The target is a DUF7793 domain-containing protein from Candidatus Amesbacteria.

Target sequence: MPNQVFLGEDGFIHNIVQGDQDATAAQYIHDQTVKLASQLSVSNRPIKILSDLTDIGKVDSNARRIASNIIQETEVNKVAIFGGNRLMRHMVNLVIKATGKTDRVRYFDAFDQAISWLKS

Starting antibody Fv, numbered sequentially along each chain: VH: QVQLVQSGAEVKKPGASVKVSCKASGYTFTWYLMNWVRQAPGQGLEWMGNIYPKNGETNYNEKFKNRVTMTRDTSTSTVYMELSSLRSEDTAVYYCARQNLRLFRYWGQGTLVTVSS VL: DIVMTQSPDSLAVSLGERATINCKSSQSLYSSDNGDNQLTWYQQKPGQPPKLLIYWASSRKSGVPDRFSGSGSGTDFTLTISSLQAEDVAVYYCQNTYSDTFTFGGGTKVEIK

Computed backbone of the complex, before any changes:
Amino acid sequence: MPNQVFLGEDGFIHNIVQGDQDATAAQYIHDQTVKLASQLSVSNRPIKILSDLTDIGKVDSNARRIASNIIQETEVNKVAIFGGNRLMRHMVNLVIKATGKTDRVRYFDAFDQAISWLKS
Amino acid sequence: QVQLVQSGAEVKKPGASVKVSCKASGYTFTWYLMNWVRQAPGQGLEWMGNIYPKNGETNYNEKFKNRVTMTRDTSTSTVYMELSSLRSEDTAVYYCARQNLRLFRYWGQGTLVTVSS
Amino acid sequence: DIVMTQSPDSLAVSLGERATINCKSSQSLYSSDNGDNQLTWYQQKPGQPPKLLIYWASSRKSGVPDRFSGSGSGTDFTLTISSLQAEDVAVYYCQNTYSDTFTFGGGTKVEIK
Repeated sequence: MPNQVFLGEDGFIHNIVQGDQDATAAQYIHDQTVKLASQLSVSNRPIKILSDLTDIGKVDSNARRIASNIIQETEVNKVAIFGGNRLMRHMVNLVIKATGKTDRVRYFDAFDQAISWLKS
Repeated sequence: QVQLVQSGAEVKKPGASVKVSCKASGYTFTWYLMNWVRQAPGQGLEWMGNIYPKNGETNYNEKFKNRVTMTRDTSTSTVYMELSSLRSEDTAVYYCARQNLRLFRYWGQGTLVTVSS
Repeated sequence: DIVMTQSPDSLAVSLGERATINCKSSQSLYSSDNGDNQLTWYQQKPGQPPKLLIYWASSRKSGVPDRFSGSGSGTDFTLTISSLQAEDVAVYYCQNTYSDTFTFGGGTKVEIK
């Protein structure tokens, strides 16, 4: 299960989300993201997250709930999401709308657009 | 569920010291700064300082720097604030508050310290 | 230190009416690194600790009713309660979250007229 979460040299938390996502897989992403966010927080650096869904598989309801908790529980500056198929885009946009954080969480067609937005 | 539980009320005489504790649960204790804020009766909020539990580093409000000491015990997930050379104007409710970025998101219930002769 | 000045000191507003609280800082709270104004609002009800209400001048914490809104930039900030409810009786504090010395405004007590 090769989900990857790391703090890049760009100062962004990178989530590379691969394969099917159940509660265990989503909890790993959640816990690693919160850990890195706390490091940025202590340094007073903005919490900017890039989520790459290019190779994402099926996502169950527990995984969706865990993913939305980060957005609601963390003072994120910006979250950029890209990749995935049309169904995934629709699901992600519903979650974004439900959080009320539409000015801070966005879905993009391409990596370059996502990066450009995180830098702005 | 994040909880910050503080020690009970204290009554002290002028010139004494007081040590207030704040026990944290529901999160990884060493990942977040802990702040102390006081509020004298009928008055506003006054930031006293913070401590980073991971390494014990402190940042004190200059007003209290010579009288305040903040410490932590990572084995019990507890921070402490000690205020020495107490005066009547130190009578206040003392709060601990966990810092997310620079935001005080979670607060303890408060500890009343009364300084009277 | 950044001085935070709130006005008014107290405010009496009829139920369902708008309450407006002002906060001024002695220097700009805008952070170019973060892209936000580092101004935070807290609500404190009697006998309770303060509660985080609004951060970055205008972002509501999850669970805060939408009748609460924050606005302003730089040195001038406003907290608005669009339709005051009985449970909104509290003291409201602004806080500088720009510098490492976190200073609070003096508070604004909101009461029902």

All structures and effects on binding described here come from computer prediction, not from laboratory measurement.

The first candidate swaps heavy-chain Arg105 to Lys and light-chain Ser31 to Asp. Placed in the starting design, the pair shifts predicted binding sharply for the worse. Arg105, in CDR-H3, forms a salt bridge with target Glu75, while Ser31 has no stable contact. Lysine keeps the positive charge, but the candidate cannot be placed reliably on the target, so neither swap can be singled out.

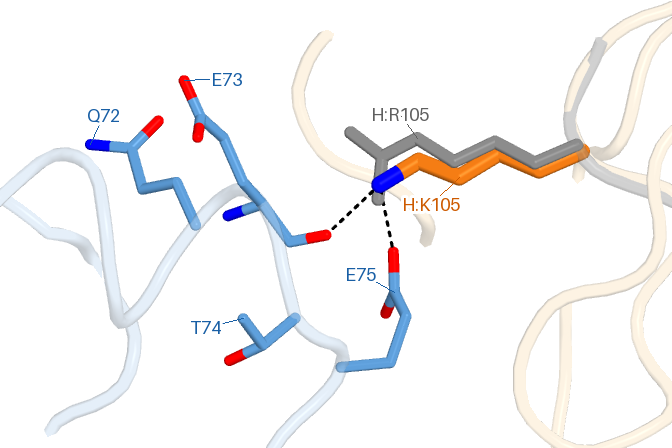
Heavy-chain Arg105 to Lys near target Glu73 and Glu75, with the old side chain gray, the new one orange and target residues blue. In every panel, a dashed line is a polar contact in that particular model; a bond that most other predictions lack is treated as absent in the text.

The variant with heavy-chain Asn100 to Gln and light-chain Ser59 to Arg is predicted to engage the target far less strongly than the best design so far, still the starting one. Asn100 hydrogen-bonds to target Glu75, and Ser59 grazes target Arg104. A longer amide might miss its partner, and two arginines might repel, but without a dependable pose these remain guesses.

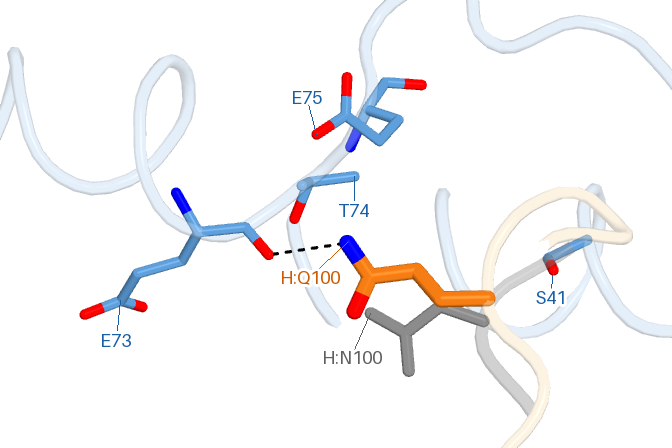
Heavy-chain Asn100 to Gln beside target Ser41, Glu73, Thr74 and Glu75.

Next come heavy-chain Tyr52 to Ile, heavy-chain Asn100 to Ile and light-chain Tyr55 to Arg. The computed verdict is greatly reduced binding. Tyr52 rests against target Val42, while framework residue Tyr55 lies against target Glu75 and hydrogen-bonds to target Lys101. Isoleucine cannot reproduce the side-chain hydrogen bond of Asn100, and arginine would bring a like charge near that lysine. Again no trustworthy pose emerges to tell the effects apart.

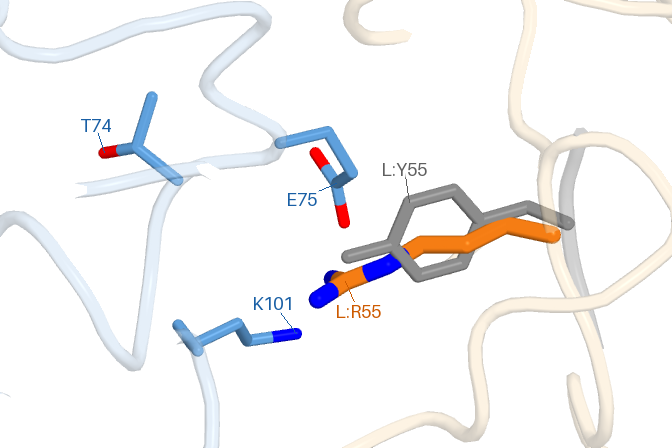
Light-chain Tyr55 to Arg, overlaid on the earlier design's pose, with target Thr74, Glu75 and Lys101.

Under three heavy-chain swaps, Trp31 to Tyr, Leu101 to Arg and Arg105 to Lys, predicted affinity goes up. Tyr31 covers the same helical patch as tryptophan, target Val34, Lys35 and Ser38, and Lys105 keeps the salt bridge to target Glu75. Arg101 preserves leucine's contacts with target Ser41 and Ile47, and adds hydrogen bonds to target Asn77 and the Glu75 backbone. Heavy-chain Asn100 meanwhile switches from target Glu75 to Ser41. Arginine's long stem and polar tip plausibly suit this mixed surface, though the gain belongs to the trio, and all three carry forward.

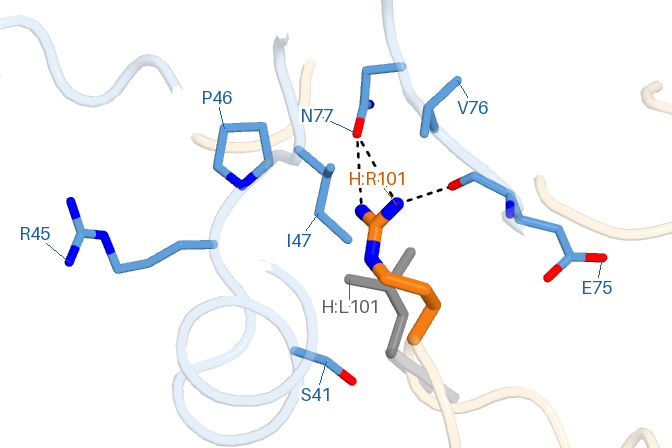
Heavy-chain Leu101 to Arg among target Ser41, Ile47, Glu75 and Asn77.

For light-chain Asp36 to Val alone, the modelled binding verdict is an improvement. This CDR-L1 aspartate originally bonded to target Asn77 and Arg104, but by now it only brushes Asn77, as does valine. The new contacts arise elsewhere in the light chain, where Asn34 hydrogen-bonds to target Asn44 and Tyr55 engages target Arg104. Removing an underused charge may let the neighbors settle, although the local contacts do not explain the gain. Val36 is kept.

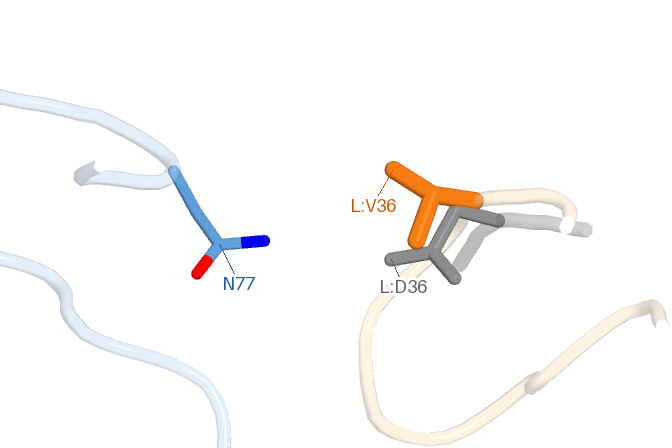
Light-chain Asp36 to Val next to target Asn77.

Light-chain Asp33 to Glu, placed in the best design so far, leaves predicted binding about where it was. The longer side chain settles against target Pro46, which aspartate scarcely reaches, while light-chain Tyr55 loses its packing with target Arg104. The two changes may offset each other, and Asp33 stays.

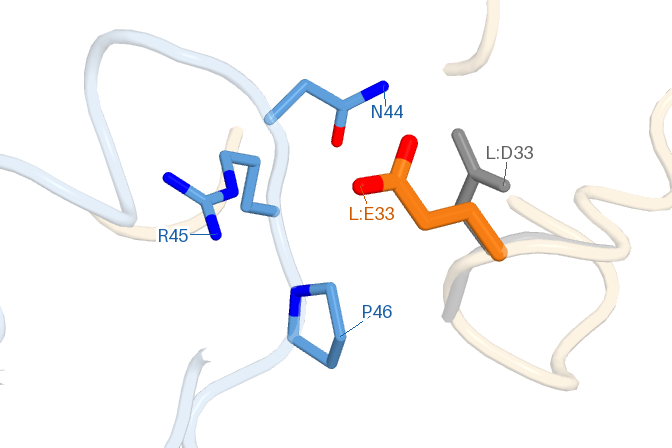
Light-chain Asp33 to Glu near target Asn44, Arg45 and Pro46.

The candidate with heavy-chain Leu103 to Asn and light-chain Ser59 to Asp is expected to engage the target more strongly than the best design so far. Asn103 hydrogen-bonds to target Glu75, where leucine merely leaned on it. In CDR-L2, Asp59 replaces serine's hydrogen bond to target Arg104 with salt bridges to both Lys101 and Arg104. Heavy-chain Asn100 also returns to target Glu75, while some packing on the target helix is lost. Each swap complements its partner, a donor for an acid and an acid for two bases, so either or both could be responsible. Both are adopted.

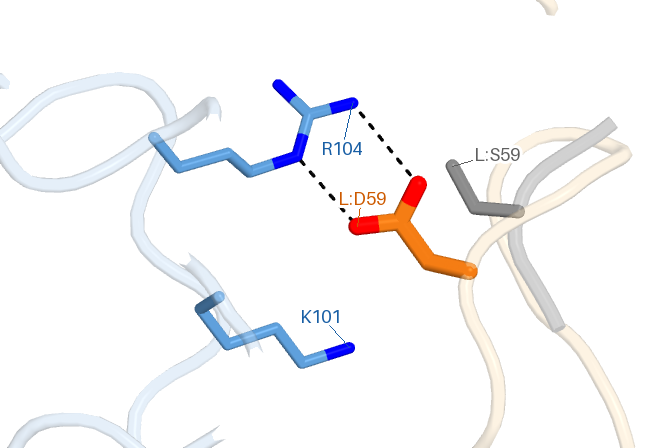
Light-chain Ser59 to Asp facing target Lys101 and Arg104.

The computed verdict on heavy-chain Tyr31 to Phe, Arg101 to Gln and Asn103 to Leu is reduced binding. Phe31 keeps the helix contacts, and Gln101 retains most of arginine's hydrogen bonds, losing the one to the target Arg45 backbone. Leu103 can only pack against target Glu75, and heavy-chain Asn100 lets go of that residue too. Heavy-chain Lys105 forms a salt bridge there, but the lost hydrogen bonds may matter more. None of the three is kept.

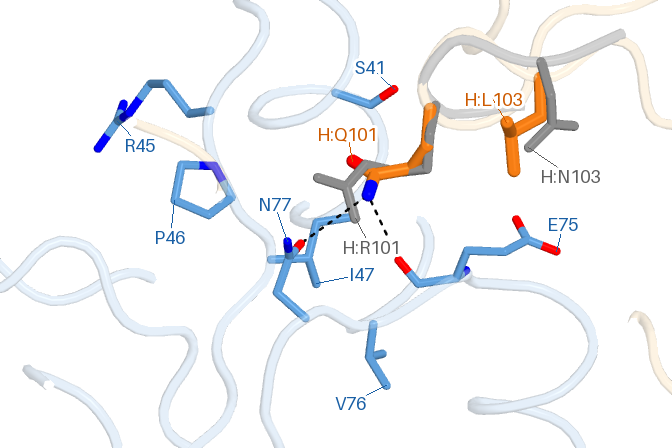
Heavy-chain Arg101 to Gln and Asn103 to Leu, with target Ser41, Arg45, Ile47, Glu75 and Asn77.

Under heavy-chain Asn100 to Gln, this time by itself, predicted affinity goes down. One extra methylene moves the hydrogen bond from target Glu75 to the backbone of Glu73. In the same loop, heavy-chain Asn103 loses its bond to target Glu75, and heavy-chain Arg101 its bond to the target Arg45 backbone, although heavy-chain Lys105 again pairs with Glu75. Length appears to matter at this position, so Asn100 stays.

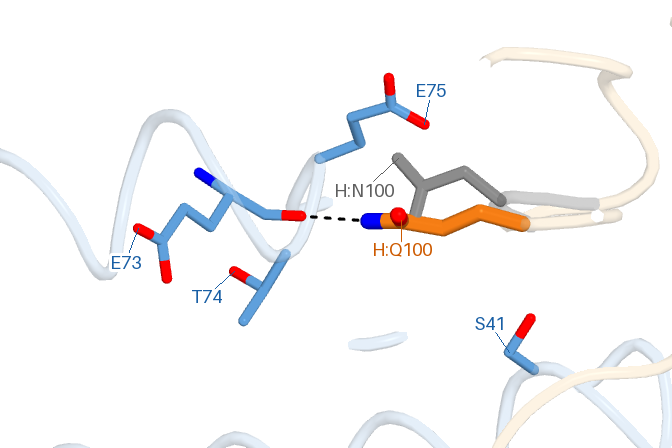
Heavy-chain Asn100 to Gln, shown with target Glu73, Thr74 and Glu75.

For heavy-chain Arg101 to Phe, the modelled binding verdict is roughly steady. All of arginine's hydrogen bonds disappear, and the ring instead lies against target Ser41, Asn44, Arg45 and Glu75. Packing can apparently stand in for polar contacts here, which cautions against crediting those bonds for the earlier gain. Arg101 remains.

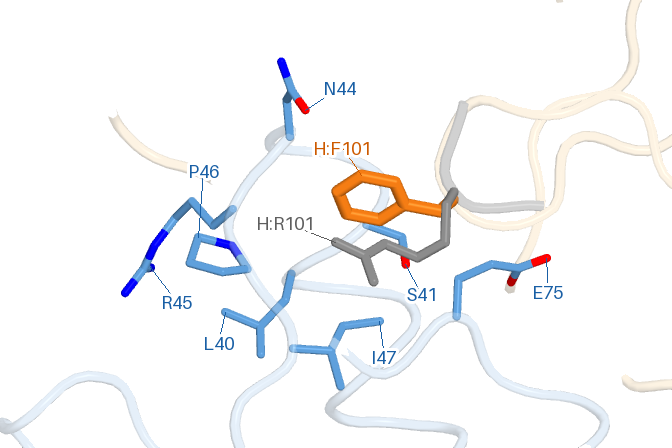
Heavy-chain Arg101 to Phe among target Ser41, Asn44, Arg45 and Glu75.

Heavy-chain Tyr31 to Phe, heavy-chain Lys105 to Arg and light-chain Asn34 to Tyr together shift predicted binding unfavorably. Phe31 holds the same helix contacts, and Arg105 makes a salt bridge to target Glu75, which lysine only skims in the best design so far. Tyr34 still bonds to target Asn44 and Asn77, but gives up the Asn44 backbone bond and moves its packing from Pro46 to Asn44 and Arg45. Heavy-chain Arg102 and light-chain Gln38 both lose target Asn44. The bulky ring may crowd this loop, though no swap is isolated, and all are dropped.

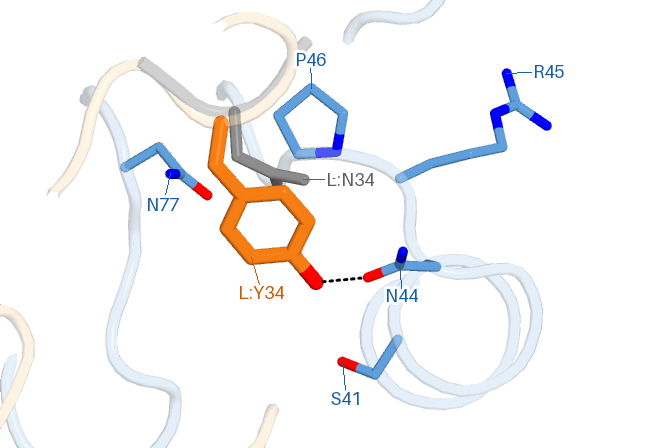
Light-chain Asn34 to Tyr beside target Asn44, Arg45, Pro46 and Asn77.

The variant with heavy-chain Tyr31 to Asn and light-chain Tyr98 to Asn is predicted to engage the target less strongly than the best design so far. Asn31 reaches only target Ser38, leaving Val34 and Lys35 uncovered, while Asn98 loses tyrosine's faint touch on target Asn44. Reduced coverage of the helix seems the likelier cause, and both tyrosines stay.

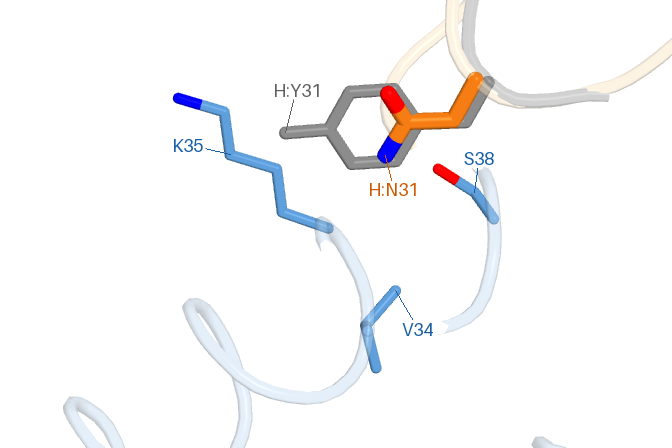
Heavy-chain Tyr31 to Asn near target Val34, Lys35 and Ser38.

The computed verdict on heavy-chain Tyr32 to Phe, heavy-chain Arg101 to Lys and light-chain Gln38 to Glu is essentially unchanged binding. Phe32 loses a marginal contact with target Val34, and Glu38 loses glutamine's hydrogen bond to target Asn44. Lys101 in the heavy chain packs against target Ser41 and Ile47 and still bonds to Arg45 and Glu75, though not Asn77. A new hydrogen bond from heavy-chain Tyr106 to target Glu73 may help compensate. These swaps are not carried forward.

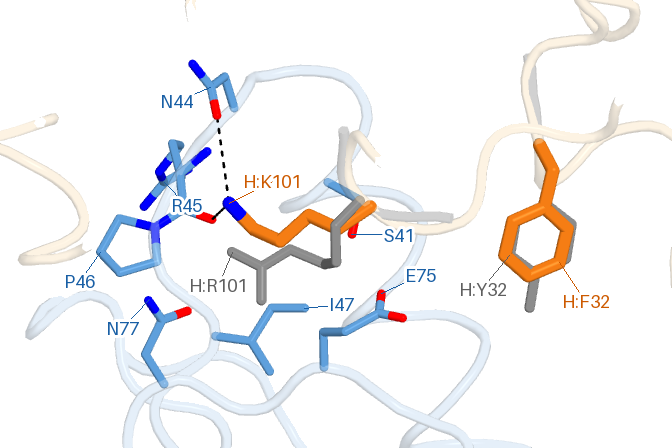
Heavy-chain Arg101 to Lys and Tyr32 to Phe, with target Ser41, Arg45, Ile47, Glu75 and Asn77.

Under heavy-chain Tyr52 to Lys, predicted affinity holds about steady. Lysine rests on target Val42 as tyrosine does, presumably through its hydrocarbon stem, so this CDR-H2 contact seems not to need a ring. Tyr52 is retained.

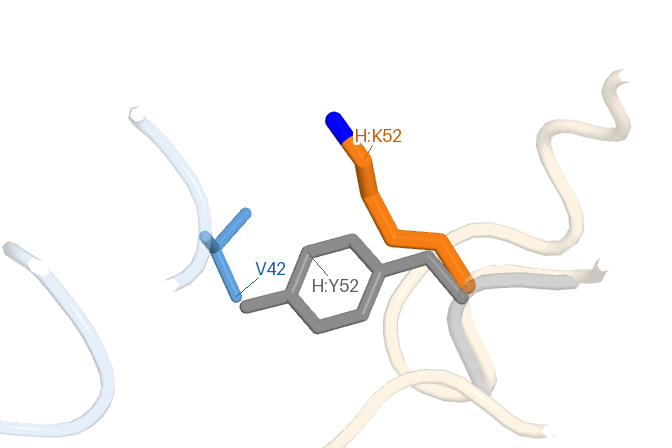
Heavy-chain Tyr52 to Lys against target Val42.

For heavy-chain Tyr31 to Thr with heavy-chain Asn100 to His, the modelled binding verdict is far worse. Thr31, like asparagine before it, reaches only target Ser38. His100 trades the hydrogen bond to target Glu75 for one to the Thr74 backbone, and packs against both residues. Each swap echoes an earlier setback, so both may contribute, and neither is kept.

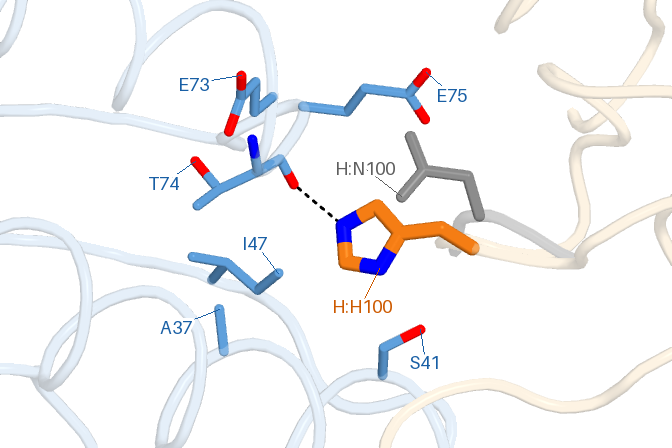
Heavy-chain Asn100 to His near target Glu73, Thr74 and Glu75.

The best design overall carries heavy-chain Tyr31, Arg101, Asn103 and Lys105, with light-chain Val36 and Asp59. It is predicted to bind far better than the start, with a confidently modelled interface.

Final sequence: VH: QVQLVQSGAEVKKPGASVKVSCKASGYTFTYYLMNWVRQAPGQGLEWMGNIYPKNGETNYNEKFKNRVTMTRDTSTSTVYMELSSLRSEDTAVYYCARQNRRNFKYWGQGTLVTVSS VL: DIVMTQSPDSLAVSLGERATINCKSSQSLYSSDNGVNQLTWYQQKPGQPPKLLIYWASDRKSGVPDRFSGSGSGTDFTLTISSLQAEDVAVYYCQNTYSDTFTFGGGTKVEIK

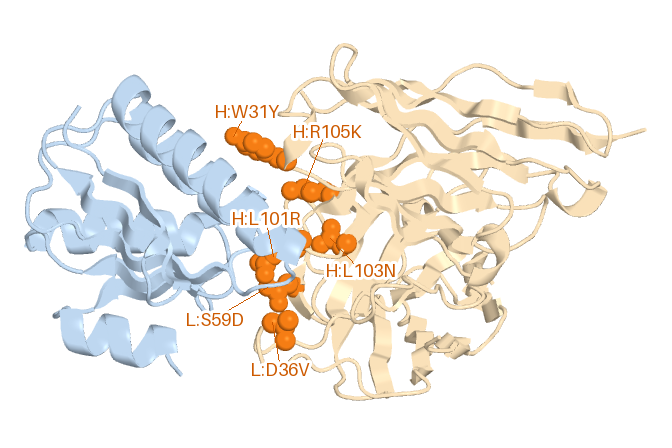
The final complex, with the target pale blue, the binder pale orange and side chains that differ from the start as orange spheres.

The predictions favor a binder that surrounds target Glu75 with short hydrogen-bond donors, asparagines at heavy-chain 100 and 103, while light-chain Tyr55 and Trp56 pack alongside. They favor an acid at light-chain 59, facing target Lys101 and Arg104, and a compact polar residue at light-chain 34, against target Asn44, Pro46 and Asn77. The target helix at Val34, Lys35 and Ser38 is best served by tyrosine at heavy-chain 31, although that position was never changed alone. Heavy-chain 101 accepts a long basic or an aromatic side chain, heavy-chain 52 accepts tyrosine or lysine, and light-chain 36 does better with valine than aspartate.

The clearest thing to avoid is replacing heavy-chain Asn100, since every candidate that does so has weaker predicted binding. Small residues at heavy-chain 31, tyrosine at light-chain 34 and arginine at light-chain 55 or 59 also look unfavorable, with less certainty because each appears only in combination with other swaps.